The target is the uncharacterized protein YpaA from Lactococcus lactis subsp. lactis.

Target sequence: MTILTIILSLLVALEFFYIMYLETFATSSKTTSRVFNMGKEELERSSVQTLFKNQGIYNGLIGLGLIYAIFFSSAQLEIVRLLLIYIILVALYGSLTSNKKIILTQGGLAILALISSFF

Starting minibinder sequence: WHHLSPAEKKILKFQRKILKILLKGLKKLLKLNQAILKETQKELKKTQAKKKNKKDEEEIATDKQDIALDKILILDAKDRIAAAKILLKLVN

Here is the predicted structure of the unmutated complex.
């Protein structure tokens, strides 16, 4: 992988660790309310708390997967591409069902990283 | 460029189109984030001028955190625009 792809993929991983922090450890925070465009009252619902905290773990594990692929895998490019495609498809679904800007804000960096991986 | 297979040329053309669409969206995102920053700065000034109690102090602290986030998002959008421009040169 080129240095550009490594840097962009690391930024994706950092973004996903930040998302995990918001969803799992700061679920009802004002920052989380703003980032996800959900009212604090809605975020404080028990069912939303459970789902968000669990979703945050999934997102954090994606970030860990990118770190593993970049630094510890012999199939570095293949795993990074797989994870980036996963991220893009999930963001596309979110754009179609929730907030149309999700593909740009959450998937856009992954799109840049994936495209850069062909150079 | 002429040494590429037909499949490789098709992939590059598709990537070029995606990068152009993404770049246009990122420029709009940058403008949106800049507008949000200006609005948040206005709200902070209003709250500071009217500060009366502990709740107003908490709102000021939150507004300052929002301003910091807005500035980070602006830098992020600028960096993504730069990356998209670099990649556009590579696919051309």
């Amino acid at each position: 992988m080129t240095i550009l792809t490594i840097i962009l993929s690391l930024l994706v991983a950092l973004e996903f660790f930040y998302i995990m922090y918001l969803e799992t450890f700061a679920t009802s925070s004002k920052t989380t309310s703003r980032v996800f465009n959900m009212g604090k009252e809605e975020l404080e619902r028990s069912s939303v708390q459970t789902l968000f905290k669990n979703q945050g773990i999934y997102n954090g594990l994606i970030g860990l997967g990118l770190i593993y692929a970049i630094f510890f895998s012999s199939a570095q490019l293949e795993i990074v591409r797989l994870l980036l495609i996963y991220i893009i498809l999930v963001a596309l679904y979110g754009s179609l069902t929730s907030n149309k800007k999700i593909i740009l804000t959450q998937g856009g960096l992954a799109i840049l990283a994936l495209i850069s991986s062909f150079f | 460029w002429h040494h590429l297979s037909p499949a490789e040329k098709k992939i590059l053309k598709f990537q070029r189109k995606i990068l152009k669409i993404l770049l246009k969206g990122l420029k709009k995102l940058l403008k949106l984030n800049q507008a949000i920053l200006k609005e948040t700065q206005k709200e902070l000034k209003k709250t500071q001028a009217k500060k009366k109690n502990k709740k107003d102090e908490e709102e000021i602290a939150t507004d300052k955190q929002d301003i910091a986030l807005d500035k980070i998002l602006i830098l992020d959008a600028k960096d993504r625009i730069a990356a998209a421009k670099i990649l556009l040169k590579l696919v051309n």

All structures and changes in binding described here come from computation, not from experiment.

Design 1 places D66Y in the binder's second helix. The parent sequence, here the starting one, has no reliable placement on the target, so the partners of D66 are unknown. The predicted effect on binding is unfavorable. The variant cannot be placed reliably either, so contacts offer no explanation.

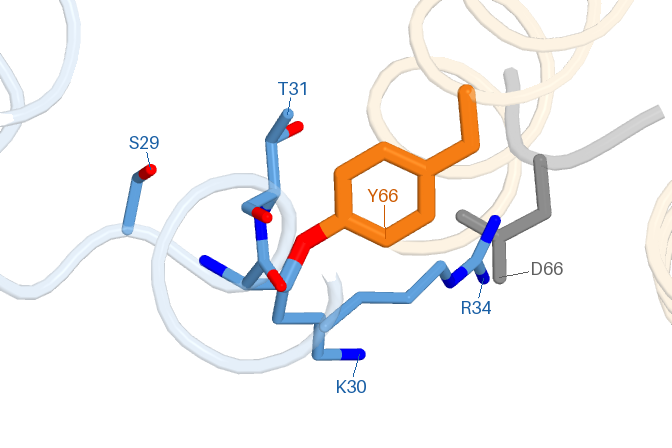
D66Y near target S29, K30, T31 and R34, with the old side chain gray, the new one orange and target residues blue. Each close-up shows one of several predicted models, with close polar atoms joined by dashes; only those that persist from model to model count as bonds in the text.

Design 2 combines T62E and V91P, at second-helix positions with no assignable contacts. When they enter the parent sequence, predicted binding declines. Proline can disturb a helix, but its share of the loss is unclear.

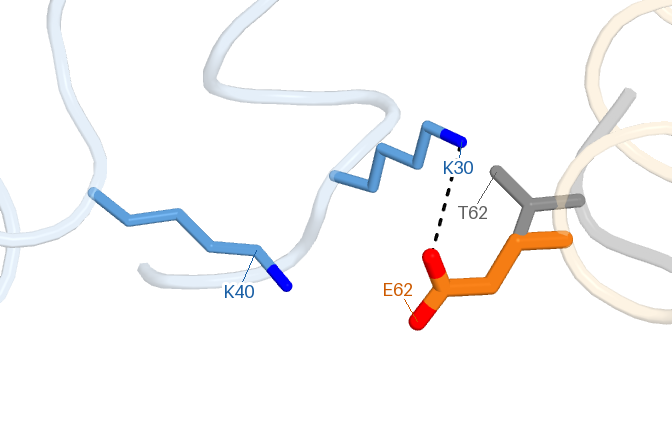
T62E with target K30 and K40.

Design 3 tries Q15I, replacing a first-helix glutamine whose partners are unknown. For predicted binding, the mutation is roughly neutral. The hydrophobic side chain leaves the placement unsettled, and the parent sequence stays.

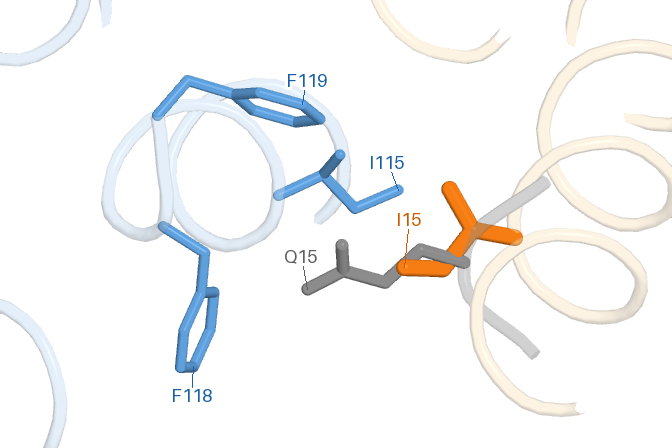
Q15I with target I115, F118 and F119.

Design 4 joins I18L in the first helix to D66E and R80M in the second, all without defined contacts. The computed effect is unfavorable. Only R80M alters charge, but no trustworthy complex ties the loss to it.

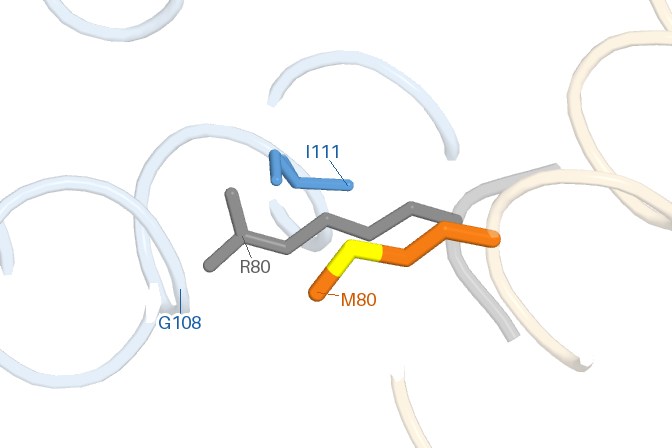
R80M with target G108 and I111, the old binder overlaid on the new pose.

Design 5 changes one second-helix leucine of uncertain contacts, through L69N. With this mutation, modelled binding weakens. Asparagine is more polar and less suited to helices, and either property might matter.

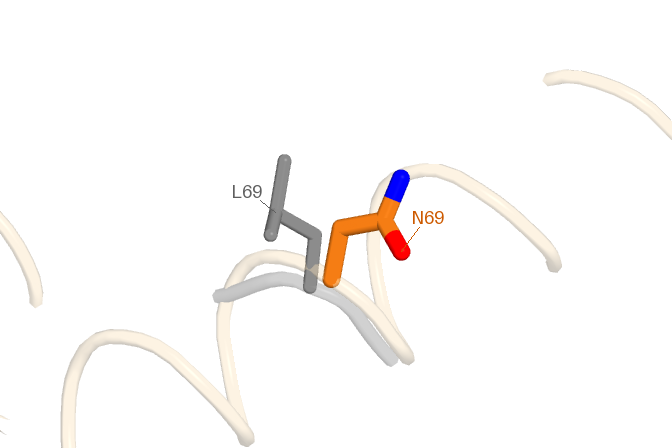
L69N in an overlay of the old binder on the new pose, with no target residue near enough to draw.

Design 6 makes D66Q, A84K and V91W in the second helix, again with no known partners. For binding, the set is predicted to be detrimental. It removes a negative charge and enlarges two small side chains, but the cause is unresolved.

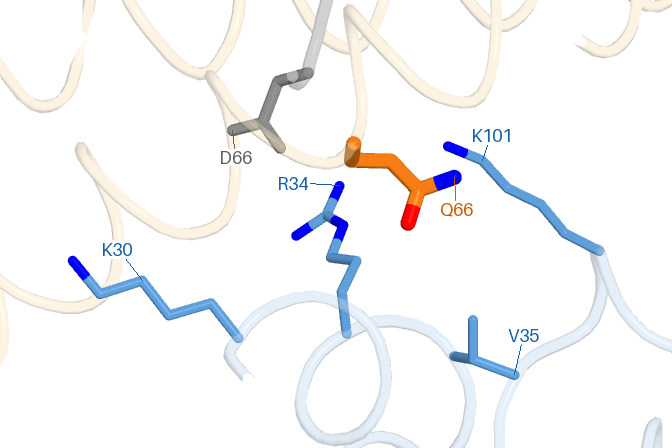
D66Q with target K30, R34, V35 and K101.

Design 7 carries T40E in the first helix and A84I, L90Y and V91L in the second, where the original contacts are undefined. The expected effect on binding is unfavorable. The complex is too uncertain to show why.

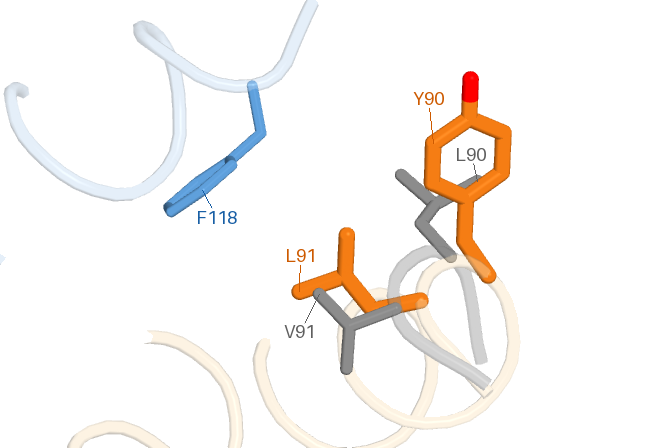
V91L and L90Y with target F118, the old binder overlaid on the new pose.

Design 8 pairs first-helix L29N and I36T with second-helix L90F and V91G, replacing hydrophobic residues of unknown partners. When they are introduced, predicted binding falls, with no dependable contacts to interpret. The starting sequence remains the parent.

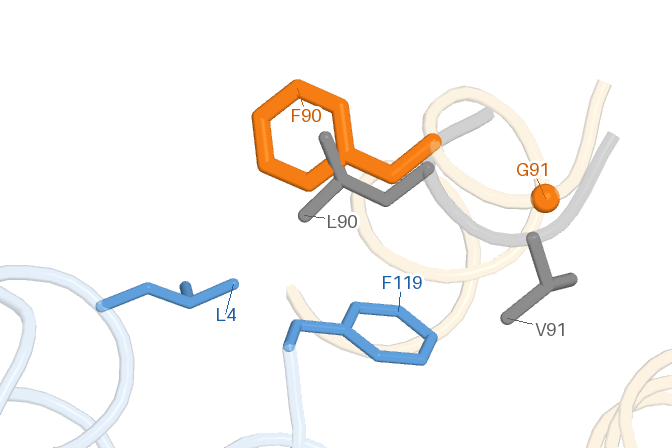
L90F and V91G with target L4 and F119, the old binder overlaid on the new pose.

Design 9 makes L26F, at a first-helix leucine with no assignable contacts. For predicted binding, it is highly beneficial, and this becomes the parent sequence. The binder now has a defined position, with F26 resting against target L104, G108 and L112. Glycine has no side chain, so G108 probably leaves a hollow between the leucines that an aromatic ring fills better than leucine does.

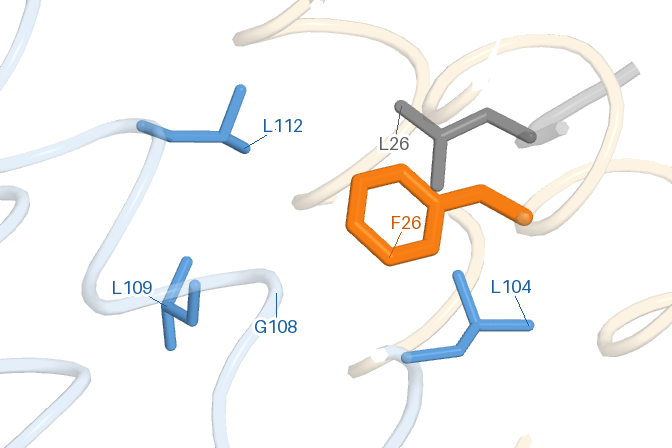
L26F with target L104, G108, L109 and L112.

Design 10 combines L12R and D79I. In the first helix, binder L12 touches target F119, while D79 in the second has no stable partner. The predicted effect is favorable, and both are kept. R12 still meets F119, and I79 grazes target L11. Elsewhere, binder D66 gains a salt bridge and a backbone hydrogen bond with target R34 but loses its bond to T31. Binder L69 shifts its packing from target Y18 to R34, and binder D63 loses its salt bridge to target K30. Removing a charge beside hydrophobic L11 plausibly helps, though neither mutation is tested alone.

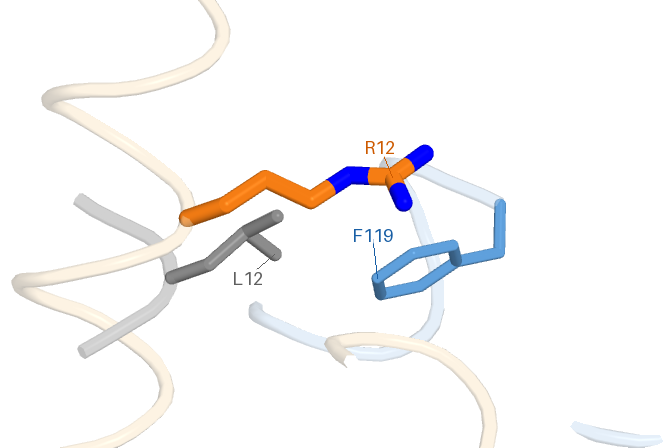
L12R with target F119.

Design 11 introduces R12D, L19W, A84T and V91M. Binder R12 and V91 contact target F119, first-helix L19 lies against target I115, and A84 brushes target L112. When these enter the parent sequence, predicted binding drops sharply, and they are discarded. The defined placement is lost. Tryptophan might crowd I115, or aspartate might suit F119 poorly, but any of the four could contribute.

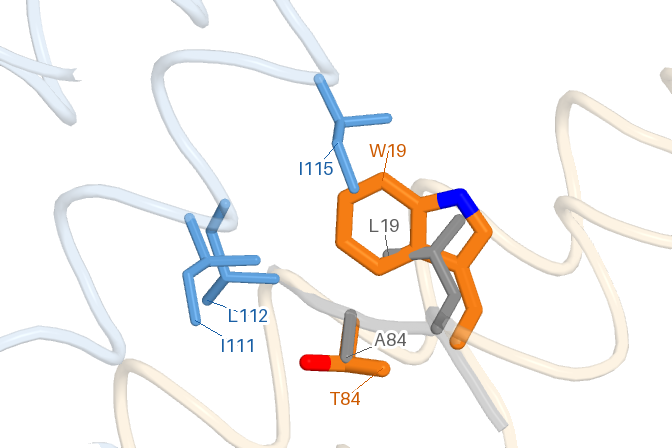
L19W and A84T with target I111, L112 and I115.

Design 12 makes L22Y, I79W, R80Y and V91M. Binder L22, in the first helix, contacts target I111 and L112, while I79 grazes target L11 and V91 meets target F119. Binder R80 forms a salt bridge with target E15, hydrogen bonds to the backbone of L104 and T105, and lies against L109. For predicted binding, the set is strongly detrimental and is not kept. Again no reliable complex forms. Three new aromatic rings may overfill a close-fitting surface, and the arginine's charge is gone too.

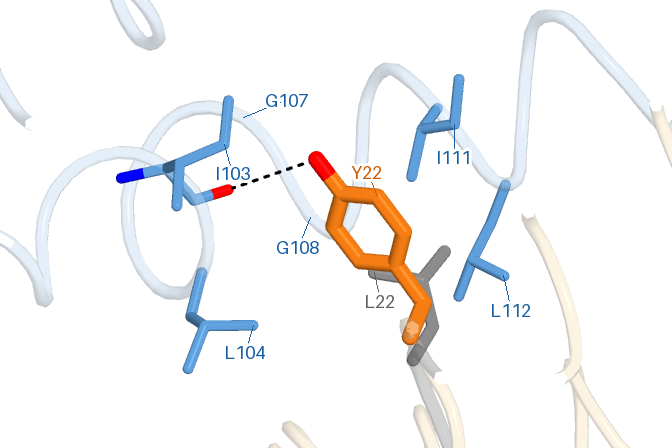
Binder L22Y with target I103, L104, G107, G108, I111 and L112.

Design 13 carries L29D, D70T, L73S and D76L. Binder L29 lightly touches target T105. In the second helix, D70 forms a salt bridge with target R34, L73 brushes that arginine, and D76 has no stable partner. The computed effect is favorable, and all four join the parent sequence. D29 still grazes T105, while T70 and S73 hydrogen bond to target R34 and Y18 respectively, and L76 lies against target E15 and Y18. Among other shifts, the salt bridge to target K30 passes from binder D66 to D63, and binder R12 leaves target F119. The gain may come from giving Y18 both a polar partner and a hydrophobic neighbor, although no mutation is isolated.

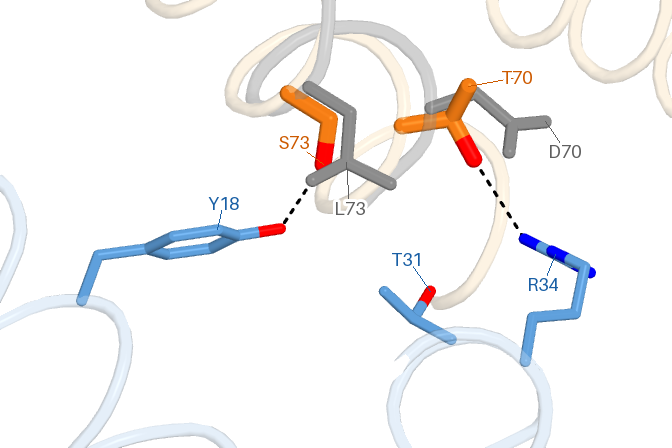
D70T and L73S with target Y18, T31 and R34, the old binder overlaid on the new pose.

Design 14 makes K55E, I72L, L76I and V91L in the second helix. K55 has no lasting contact, I72 touches target Y18, L76 touches target E15 and Y18, and V91 meets target F119. With these mutations, predicted binding holds about steady, and the parent sequence stays. E55 remains unengaged, L72 and I76 both meet Y18, and L91 meets F119, though the packing against E15 is lost. The three hydrophobic sites seem to tolerate similar side chains.

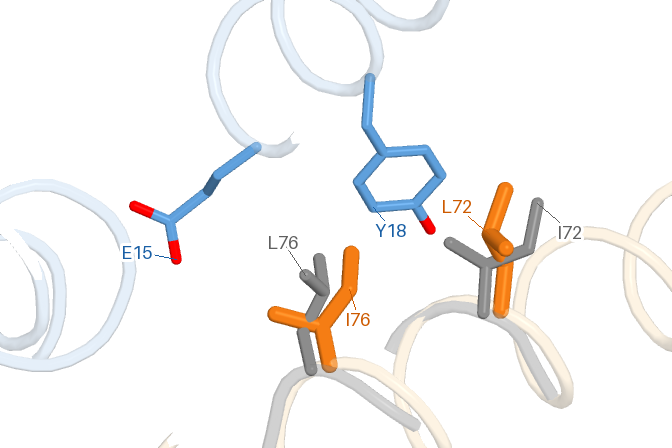
L76I and I72L with target E15 and Y18.

Design 15 pairs L69F with R80E. Binder L69 sits against target Y21, L22 and T31 and makes a backbone hydrogen bond to Y18, while binder R80 engages target E15, T105 and L109. For modelled binding, the pair is about neutral and is not adopted. F69 keeps the leucine's contacts and adds packing with target Y18 and A26. E80 puts a negative charge beside target E15, and binder T70 and S73 lose their hydrogen bonds. Extra packing may offset these costs, or the salt bridge may simply matter little.

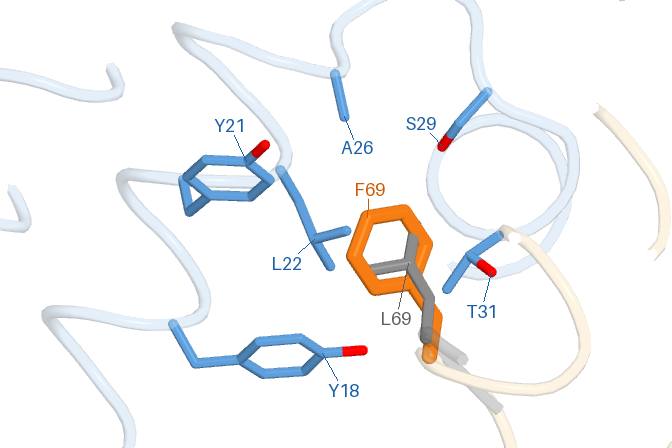
L69F with target Y18, Y21, L22, A26, S29 and T31.

Design 16 introduces L32E, T62E and L90I. Binder L32, in the first helix, skims target K101, T62 rests against target K30, and L90 contacts target F119. The predicted effect is slightly favorable, and all three are kept. E32 and E62 form salt bridges with target K101 and K40 respectively, while I90 stays on F119. Charge pairing could explain the small gain, but the individual contributions are unknown. T62E also appeared in design 2, alongside a proline and in a parent with no defined placement.

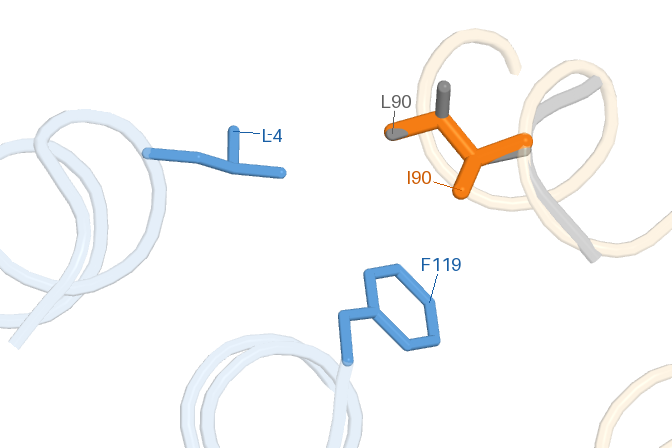
L90I with target L4 and F119.

Design 17 makes I18L and L19E. Binder I18 lightly touches target I111 and I115, and L19 lies against I115. When both enter the parent sequence, expected binding barely changes, and neither is retained. L18 settles against I111, while E19 only skims target L112, I115 and F119. Closer packing at position 18 may compensate for looser contact at 19.

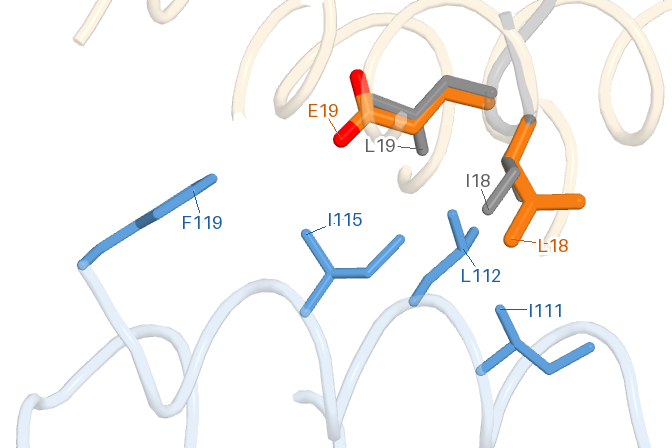
L19E and I18L with target I111, L112, I115 and F119.

Design 16 ranks best overall and is predicted to bind far better than the start. It carries L12R, L26F, L29D, L32E, T62E, D70T, L73S, D76L, D79I and L90I.

Final sequence: WHHLSPAEKKIRKFQRKILKILLKGFKKDLKENQAILKETQKELKKTQAKKKNKKDEEEIAEDKQDIALTKISILLAKIRIAAAKILLKIVN

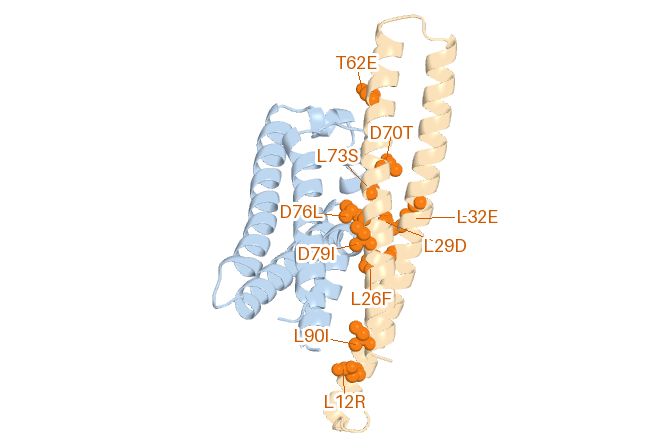
The whole final complex, with the target pale blue, the binder pale orange and side chains that differ from the start as orange spheres.

The predictions favor, above all, phenylalanine at binder position 26, over target G108 and between L104 and L112. This is the only gain traced to a single mutation. The modelled hydrophobic surface continues with binder L19 and L22 on target I115 and I111, I79 on target L11, a small A84 on target L112, and L87, I90 and V91 around target F119.

Around target Y18, the predictions favor hydrophobic binder residues at 69, 72 and 76, with small hydroxyl side chains at 73 and 70 bonding to target Y18 and R34. Acidic binder residues at 32, 43, 62, 63 and 66 complement target K101, K30, K40 and R34. Binder R80 pairs with target E15, though it appears replaceable when L69F comes with the change.

The predictions argue against adding several bulky residues at once among binder positions 19, 22, 79 and 80, although that evidence comes from combined mutations. Asparagine at 69 and tyrosine at 66 are also disfavored, at least in the starting sequence.